# Designing a minibinder against 7-alpha-hydroxysteroid dehydrogenase

Our target is 7-alpha-hydroxysteroid dehydrogenase from Bacteroidota.

Target sequence: MEESGYGSIVNITSMSSVDKEAAMSIYSSSKAALNHMAANLAYDFGPMGVRVNCVGTGATRTAALASVLTPEMEERMLRHTPLQRLGEVDDVARAVLFLASPAASWISGQVIFVNGGGRQTLD

Starting binder: SSDGKLVVEIRMFDLNPDKKEPSEDVKEGWEAIYRYIVDFYGKDYEVTGEQKDNELIVRVYEK

Structure prediction before any mutation:
Amino acid sequence: MEESGYGSIVNITSMSSVDKEAAMSIYSSSKAALNHMAANLAYDFGPMGVRVNCVGTGATRTAALASVLTPEMEERMLRHTPLQRLGEVDDVARAVLFLASPAASWISGQVIFVNGGGRQTLD
Amino acid sequence: SSDGKLVVEIRMFDLNPDKKEPSEDVKEGWEAIYRYIVDFYGKDYEVTGEQKDNELIVRVYEK
Repeated sequence: MEESGYGSIVNITSMSSVDKEAAMSIYSSSKAALNHMAANLAYDFGPMGVRVNCVGTGATRTAALASVLTPEMEERMLRHTPLQRLGEVDDVARAVLFLASPAASWISGQVIFVNGGGRQTLD
Repeated sequence: SSDGKLVVEIRMFDLNPDKKEPSEDVKEGWEAIYRYIVDFYGKDYEVTGEQKDNELIVRVYEK
């Protein structure tokens, strides 16, 4: 990996945290598309020694979200988040760096949802 | 510069198919992730970012 030119490709998929609950069916359908994309890209790039993985995000506290966040809205988001807090950018960035690193050397073609255990399937 | 050896490529997409640009909270998250990556890799690497449409591409080059 280190000396091959292409080492790791990590695809991060995002959806507005404000709109995420209302668009859960779109997000769930997008999971199937992400699985297909990750598998296809990993297949295409694998012979070159390049790993490909995707990261899906959960409800993440950005400044934009914080500016409109109400207690009721936060309660609804946390109802679906087993770890009982909103995600932070650091949570996502650390997962991305892990997938990019040699610690993940046998991980390719995967979709990892960094969402505090949030729901990823149809309700 | 981008003359070094490319070792990591990170691509960020907005899943909302109805938008040609990322929403503000998505864009802020991407830029915060970008800065975290820059800080993590430090001076031994060059980190570049390119935004096109609803995608941000971050490349890490070994100096």

Every structure here is a model, so take each effect on binding as a prediction rather than a measurement.

## The binder's strands, helix and connecting loop

We begin with E62K, a charge reversal on the binder's third strand, where E62 has no lasting contact with the target. Against the starting design, our running best, predicted binding is a tie. The lysine makes no steady contact either, which probably explains the indifference, and we keep E62.

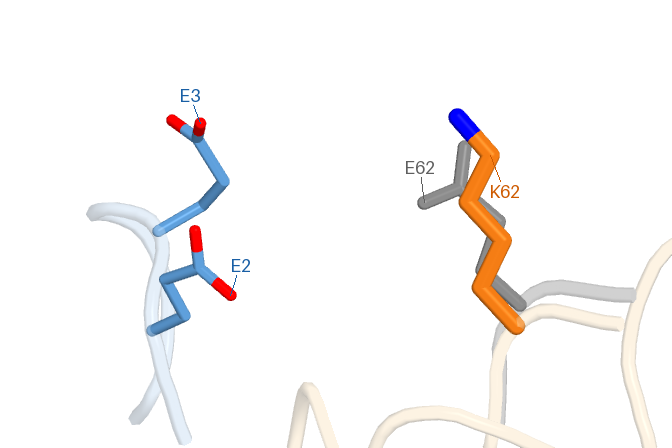
E62K near target E2 and E3, with the old side chain in gray, the new one in orange and target residues in blue. In every panel, a dashed line is a polar contact in that particular model; a bond that most other predictions lack is treated as absent in the text.

Next is I10V+E24D. Binder I10, on the first strand, rests against target I12 and V96, while E24, on the first helix, only grazes target A64. For binding, the pair is computed to be unfavorable, so we drop it. The valine keeps V96 but loses I12, and the aspartate holds no contact. Thinner hydrophobic packing is a plausible cause, though we cannot separate the substitutions.

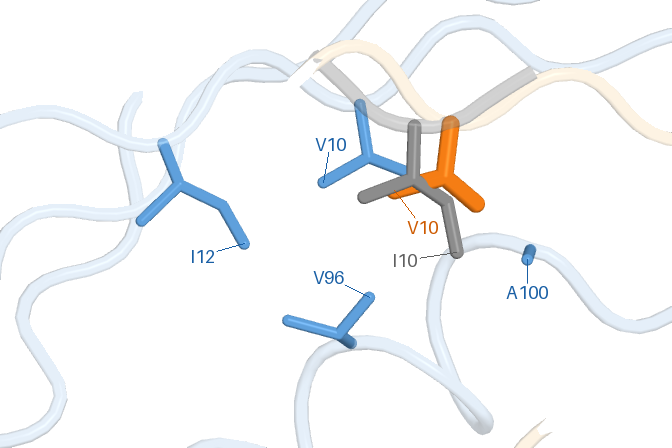
I10V with target V10, I12, V96 and A100.

Now take I33M, in the binder's helix, where the isoleucine touches target V89 and V92. The predicted effect on binding is neutral, and I33 stays. Methionine keeps those neighbors and reaches A93 and V96 too. This greasy patch seems to accept either side chain, and extra contacts need not mean a better design.

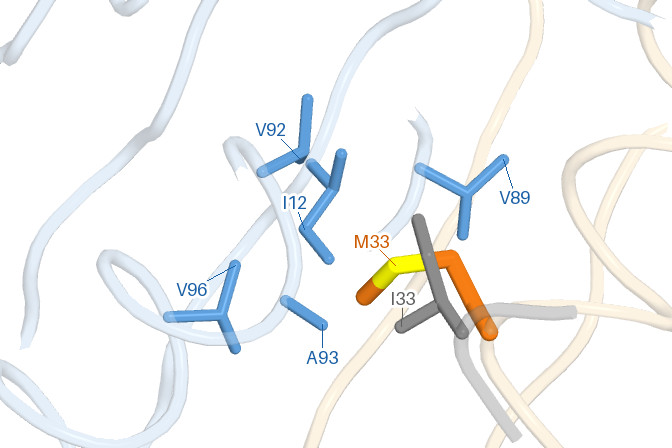
I33M with target I12, V89, V92, A93 and V96.

Consider N16D, in the loop after the binder's first strand, where the asparagine just brushes target M15. It improves modeled binding and becomes the running best. The aspartate itself has no steady partner. Elsewhere, binder K5 gains a hydrogen bond to the backbone of target S4, and binder D25 gains one to target T62, while other contacts disappear. Any benefit is probably indirect.

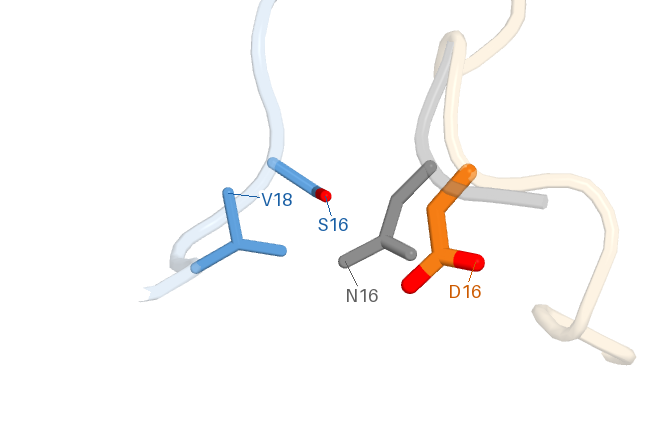
N16D with target S16 and V18.

## The binder's first strand

In V8L+M12Y, we change binder V8, which lightly touches target M1, S8 and A100, and binder M12, which lies against target I12. What this does is sharply reduce predicted binding, so we set it aside. The leucine meets S8 and A100, and the tyrosine meets I12 and T13, but binder F13 and L15 lose their backbone hydrogen bonds to target S14. Added bulk may pry the paired strands apart, though either substitution could be responsible.

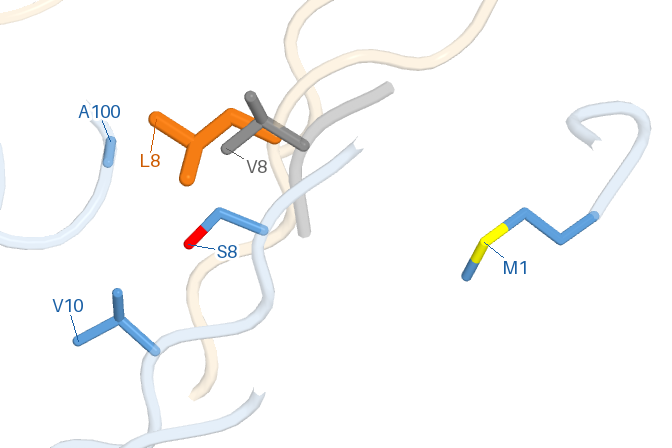
V8L with target M1, S8, V10 and A100.

F13K replaces a binder ring that leans on target I12 and T13, at a position whose backbone bonds to I12 and S14. In predicted binding, the advantage goes to the running best. The lysine holds no steady contact, and the whole binder shifts. A flexible, charged chain is presumably a poor stand-in for a flat hydrophobic surface that steadies the strand.

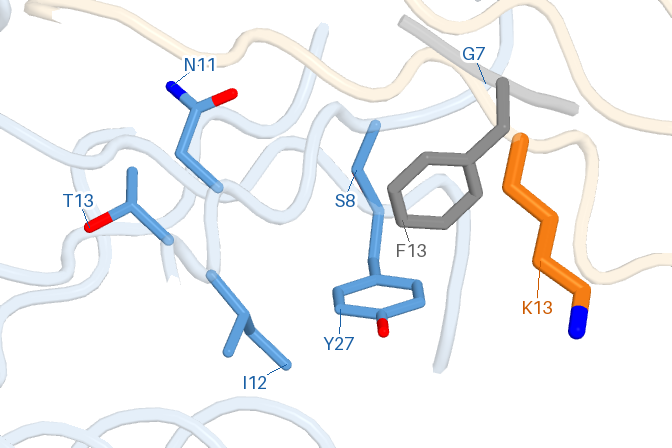
F13K with target G7, S8, N11, I12, T13 and Y27.

Then comes M12E, changing the binder methionine that lies against target I12. The computed effect on binding is favorable, and this is our new running best. Glutamate still touches I12, while binder V8, I10 and D14 pick up target A100, V10 and M15, respectively. Its carbon stem may preserve the packing while its polar tip sits more comfortably near solvent.

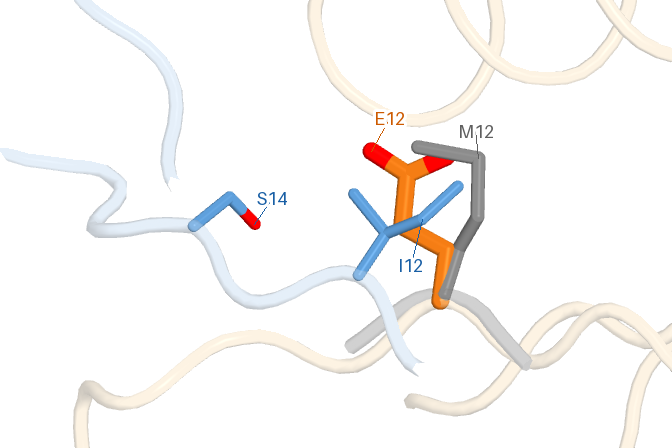
M12E with target I12 and S14.

Staying here, E12V swaps that glutamate, with its contact to target I12, for a short, branched side chain. The effect on predicted binding is a large reduction, so E12 stays. Valine only skims target V10, the binder moves, and its contacts with target M1, S4 and Y6 vanish. Valine generally suits strands, but this site seems to need more reach.

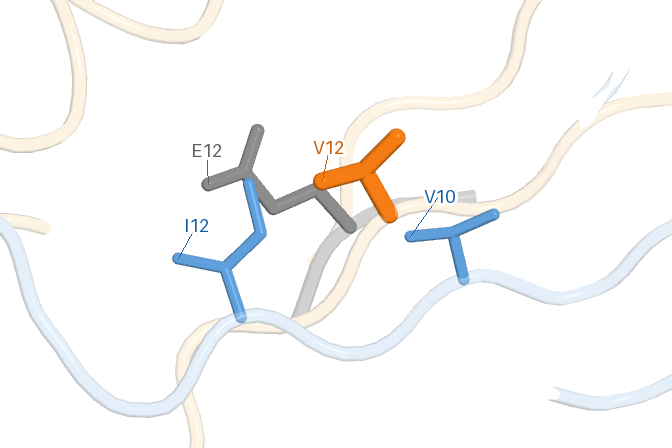
E12V with target V10 and I12, the old binder laid onto the new pose.

Consider K5L+E9M. Binder K5, in the loop before the strand, touches target S4, and binder E9 pairs through its backbone with target S8 and V10. This mutant greatly worsens modeled binding and is discarded. Yet the methionine keeps the pairing and adds target I9, and the leucine makes a backbone bond to target Y6. Neighboring contacts rearrange, but they offer no clear explanation, and neither substitution can take the blame alone.

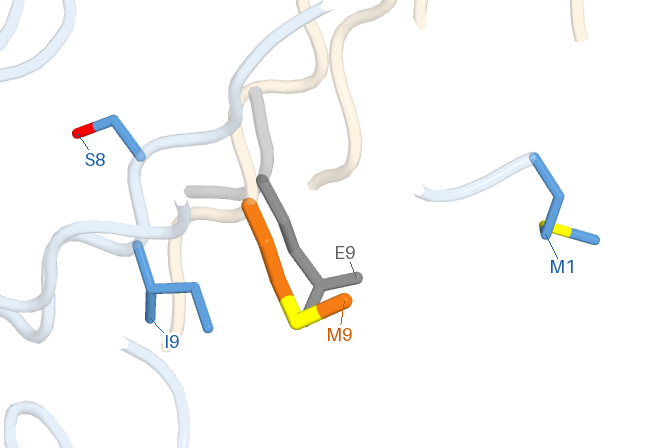
E9M with target M1, S8 and I9.

## The binder's helix and leading loop

E28Q+F40H changes both ends of the helix's contact face. Binder E28 touches target T62 and V89 and hydrogen-bonds to the backbone of A63, while binder F40 covers target L97 and S101. What the pair does is weaken predicted binding severely, and we leave it behind. The glutamine scarcely reaches A63, and the histidine has no stable contact. Losing a charged hydrogen-bond acceptor, a hydrophobic ring, or both could account for this.

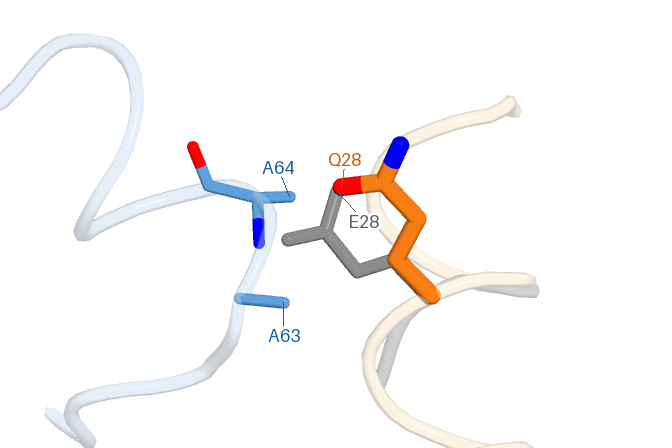
E28Q with target A63 and A64, the old binder laid onto the new pose.

V26L enlarges a binder helix residue that only brushes target S14. Against the running best, computed binding is a draw, so V26 remains. Leucine is just as marginal a neighbor of S14, suggesting that this position contributes little to the interface.

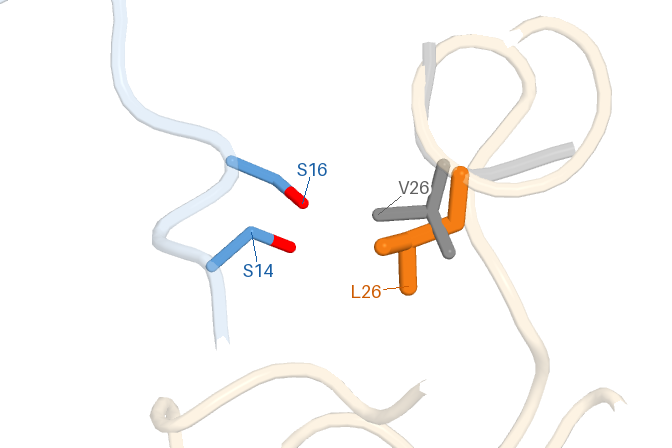
V26L with target S14 and S16.

Now we have K5R+W30F. Binder K5 touches target S4, while W30, in the helix, has no regular target partner. The prediction for binding is favorable, and both substitutions enter the running best. Arginine hydrogen-bonds to S4 and to the backbone of target Y6, and binder E12 now reaches target S14. The phenylalanine makes no steady contact. Arginine's forked donor group is a tempting explanation, but W30F could also help from within the fold.

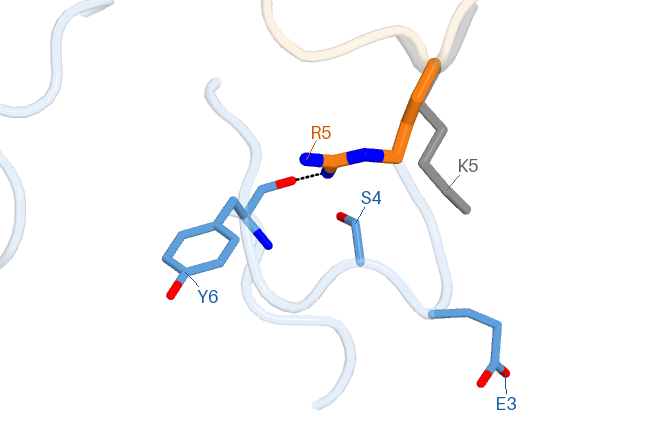
K5R with target E3, S4 and Y6.

In Y36E+F40Y, binder Y36 starts out lying across target D90, A93, R94 and L97, hydrogen-bonding to D90 and R94, while F40 covers L97 and S101. The effect on modeled binding is neutral, and the running best stands. The glutamate retains only A93 and L97, and the new tyrosine only L97. Those hydrogen bonds may matter less than they appear to, at least in this combination.

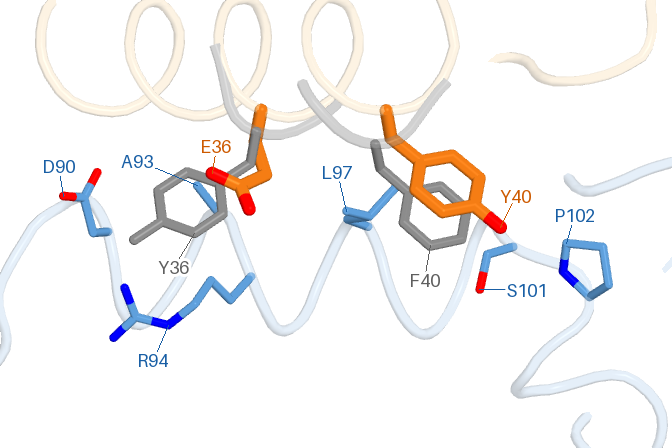
Y36E+F40Y with target D90, A93, R94, L97, S101 and P102.

Consider F40Y alone, adding a hydroxyl to the binder ring that covers target L97 and S101. It leaves predicted binding about where it was, so we keep F40. Tyrosine preserves both contacts, and the ring likely does the work. This also suggests that the previous tie was not hiding a large penalty from Y36E.

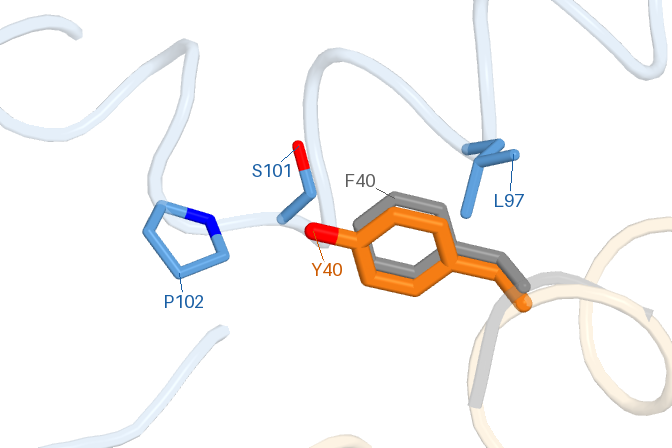
F40Y with target L97, S101 and P102.

## Along the strand, helix and loop

E12Q removes the charge from binder E12, which now touches target I12 and S14 and hydrogen-bonds to S14. What it does, basically, is leave computed binding as it was, and E12 stays. Glutamine reproduces those contacts, although binder L15 loses its hold on S14. Given the methionine, valine and tyrosine mutants, a long, unbranched chain with a polar tip seems to matter more than charge.

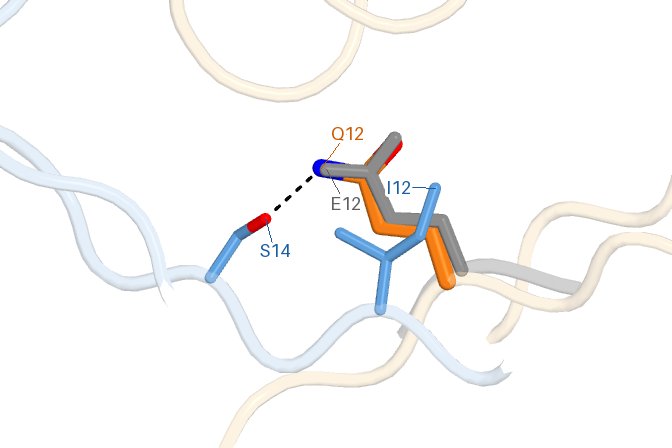
E12Q with target I12 and S14.

I37T places a smaller, polar residue in the binder's helix, where isoleucine presses against target L97. On predicted binding, the running best comes out ahead. Threonine hardly reaches L97, and binder R5 and E12 lose hydrogen bonds to target Y6 and S14. The leucine probably needs a full hydrophobic partner here.

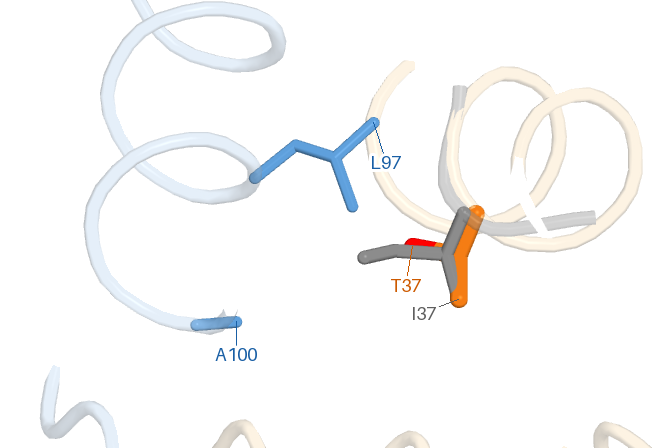
I37T with target L97 and A100.

Next is E28D+Y41L. Binder E28 touches target T62 and A63 and bonds to the A63 backbone, while binder Y41 skims target L97, A100, S101 and P102. The pair is strongly unfavorable for modeled binding and is not kept. The shorter aspartate loses T62 and bonds to the A64 backbone instead, and the leucine has no steady contact. Both mutants that alter E28 fare poorly, hinting that its length and charge matter, but each carries another substitution.

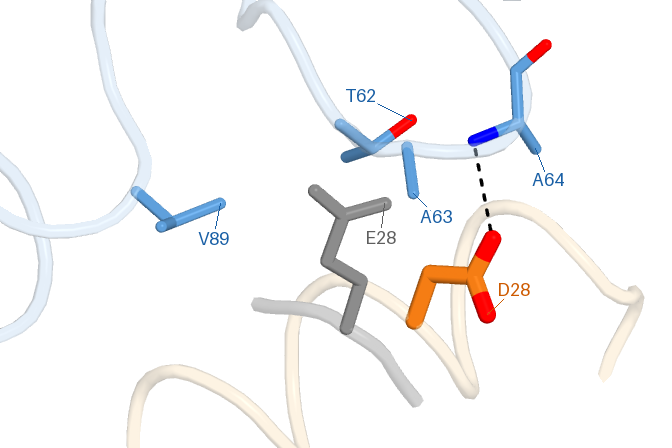
E28D with target T62, A63, A64 and V89.

K19A trims a binder loop lysine that has no consistent target contact. The predicted effect on binding is neutral, so K19 remains. Alanine just grazes target S16, and a hydrogen bond to that serine passes from binder D25 to D14. The lysine appears dispensable.

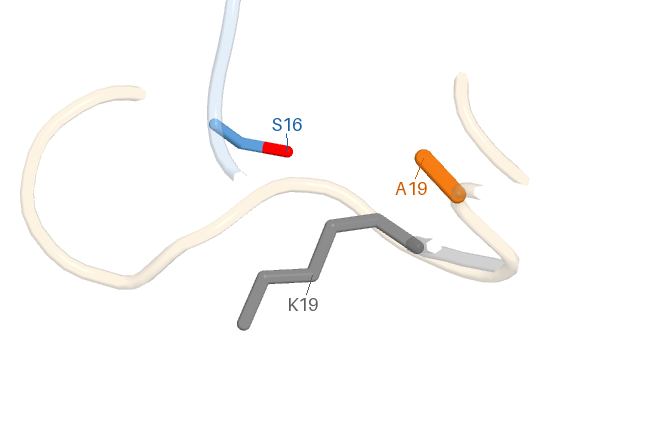
K19A with target S16.

Consider E9V, at the binder position whose backbone pairs with target S8 and V10. It makes predicted binding much worse and is rejected. Valine only faintly contacts those residues, the pairing there is gone, and binder L15 loses its backbone bond to target S14. So a side chain can apparently influence backbone pairing. Both hydrophobic replacements of E9 come with large losses, though methionine, tested alongside K5L, kept the pairing, and the contacts do not reveal why glutamate is preferred.

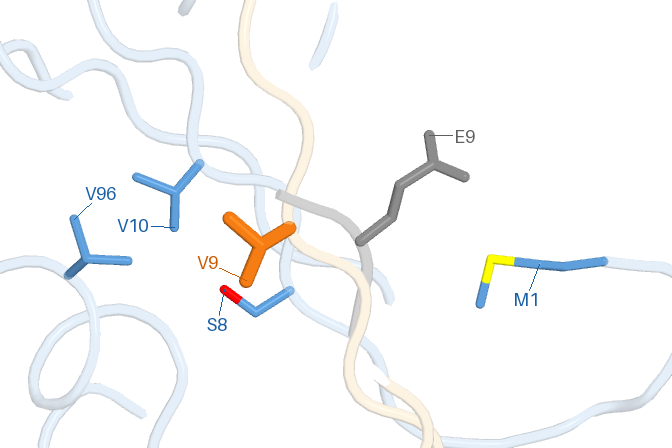
E9V with target M1, S8, V10 and V96.

## What this target wants

The best design overall carries K5R+M12E+N16D+W30F, and its predicted binding is far better than the start's, with a confidently modeled interface.

Final binder: SSDGRLVVEIREFDLDPDKKEPSEDVKEGFEAIYRYIVDFYGKDYEVTGEQKDNELIVRVYEK

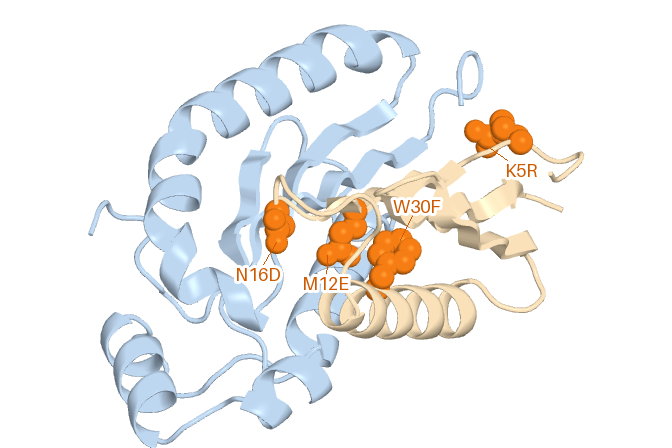
The whole final complex, with the target pale blue, the binder pale orange and the side chains that differ from the start as orange spheres.

The predictions favor, first, an intact strand pairing, in which binder V7, E9, R11, F13 and L15 form backbone bonds along target S8 to S14. They favor glutamate at binder position 9, glutamate or glutamine at 12, an aromatic ring at 13 and, less certainly, isoleucine at 10. In the flanking loops they favor arginine at 5, tested only alongside W30F, and aspartate at 16, despite its closeness to the like-charged target D19.

Second, they favor a hydrophobic helix face against target V89 to L97: isoleucine or methionine at binder position 33, isoleucine at 37, and phenylalanine or tyrosine at 40. Position 36 seems more forgiving. At the helix's start, binder D25 and E28 supply hydrogen bonds to target S16, S17 and A63, and both are best kept, although D25 is untested and E28 is never changed alone.

The substitutions to avoid, by these predictions, are valine at binder position 9 or 12, lysine at 13, threonine at 37, and added bulk at 8 and 12 together. Those tried at 19, 26 and 62 make little difference. Above all, the models favor preserving the paired strand and its hydrophobic support over simply collecting more contacts.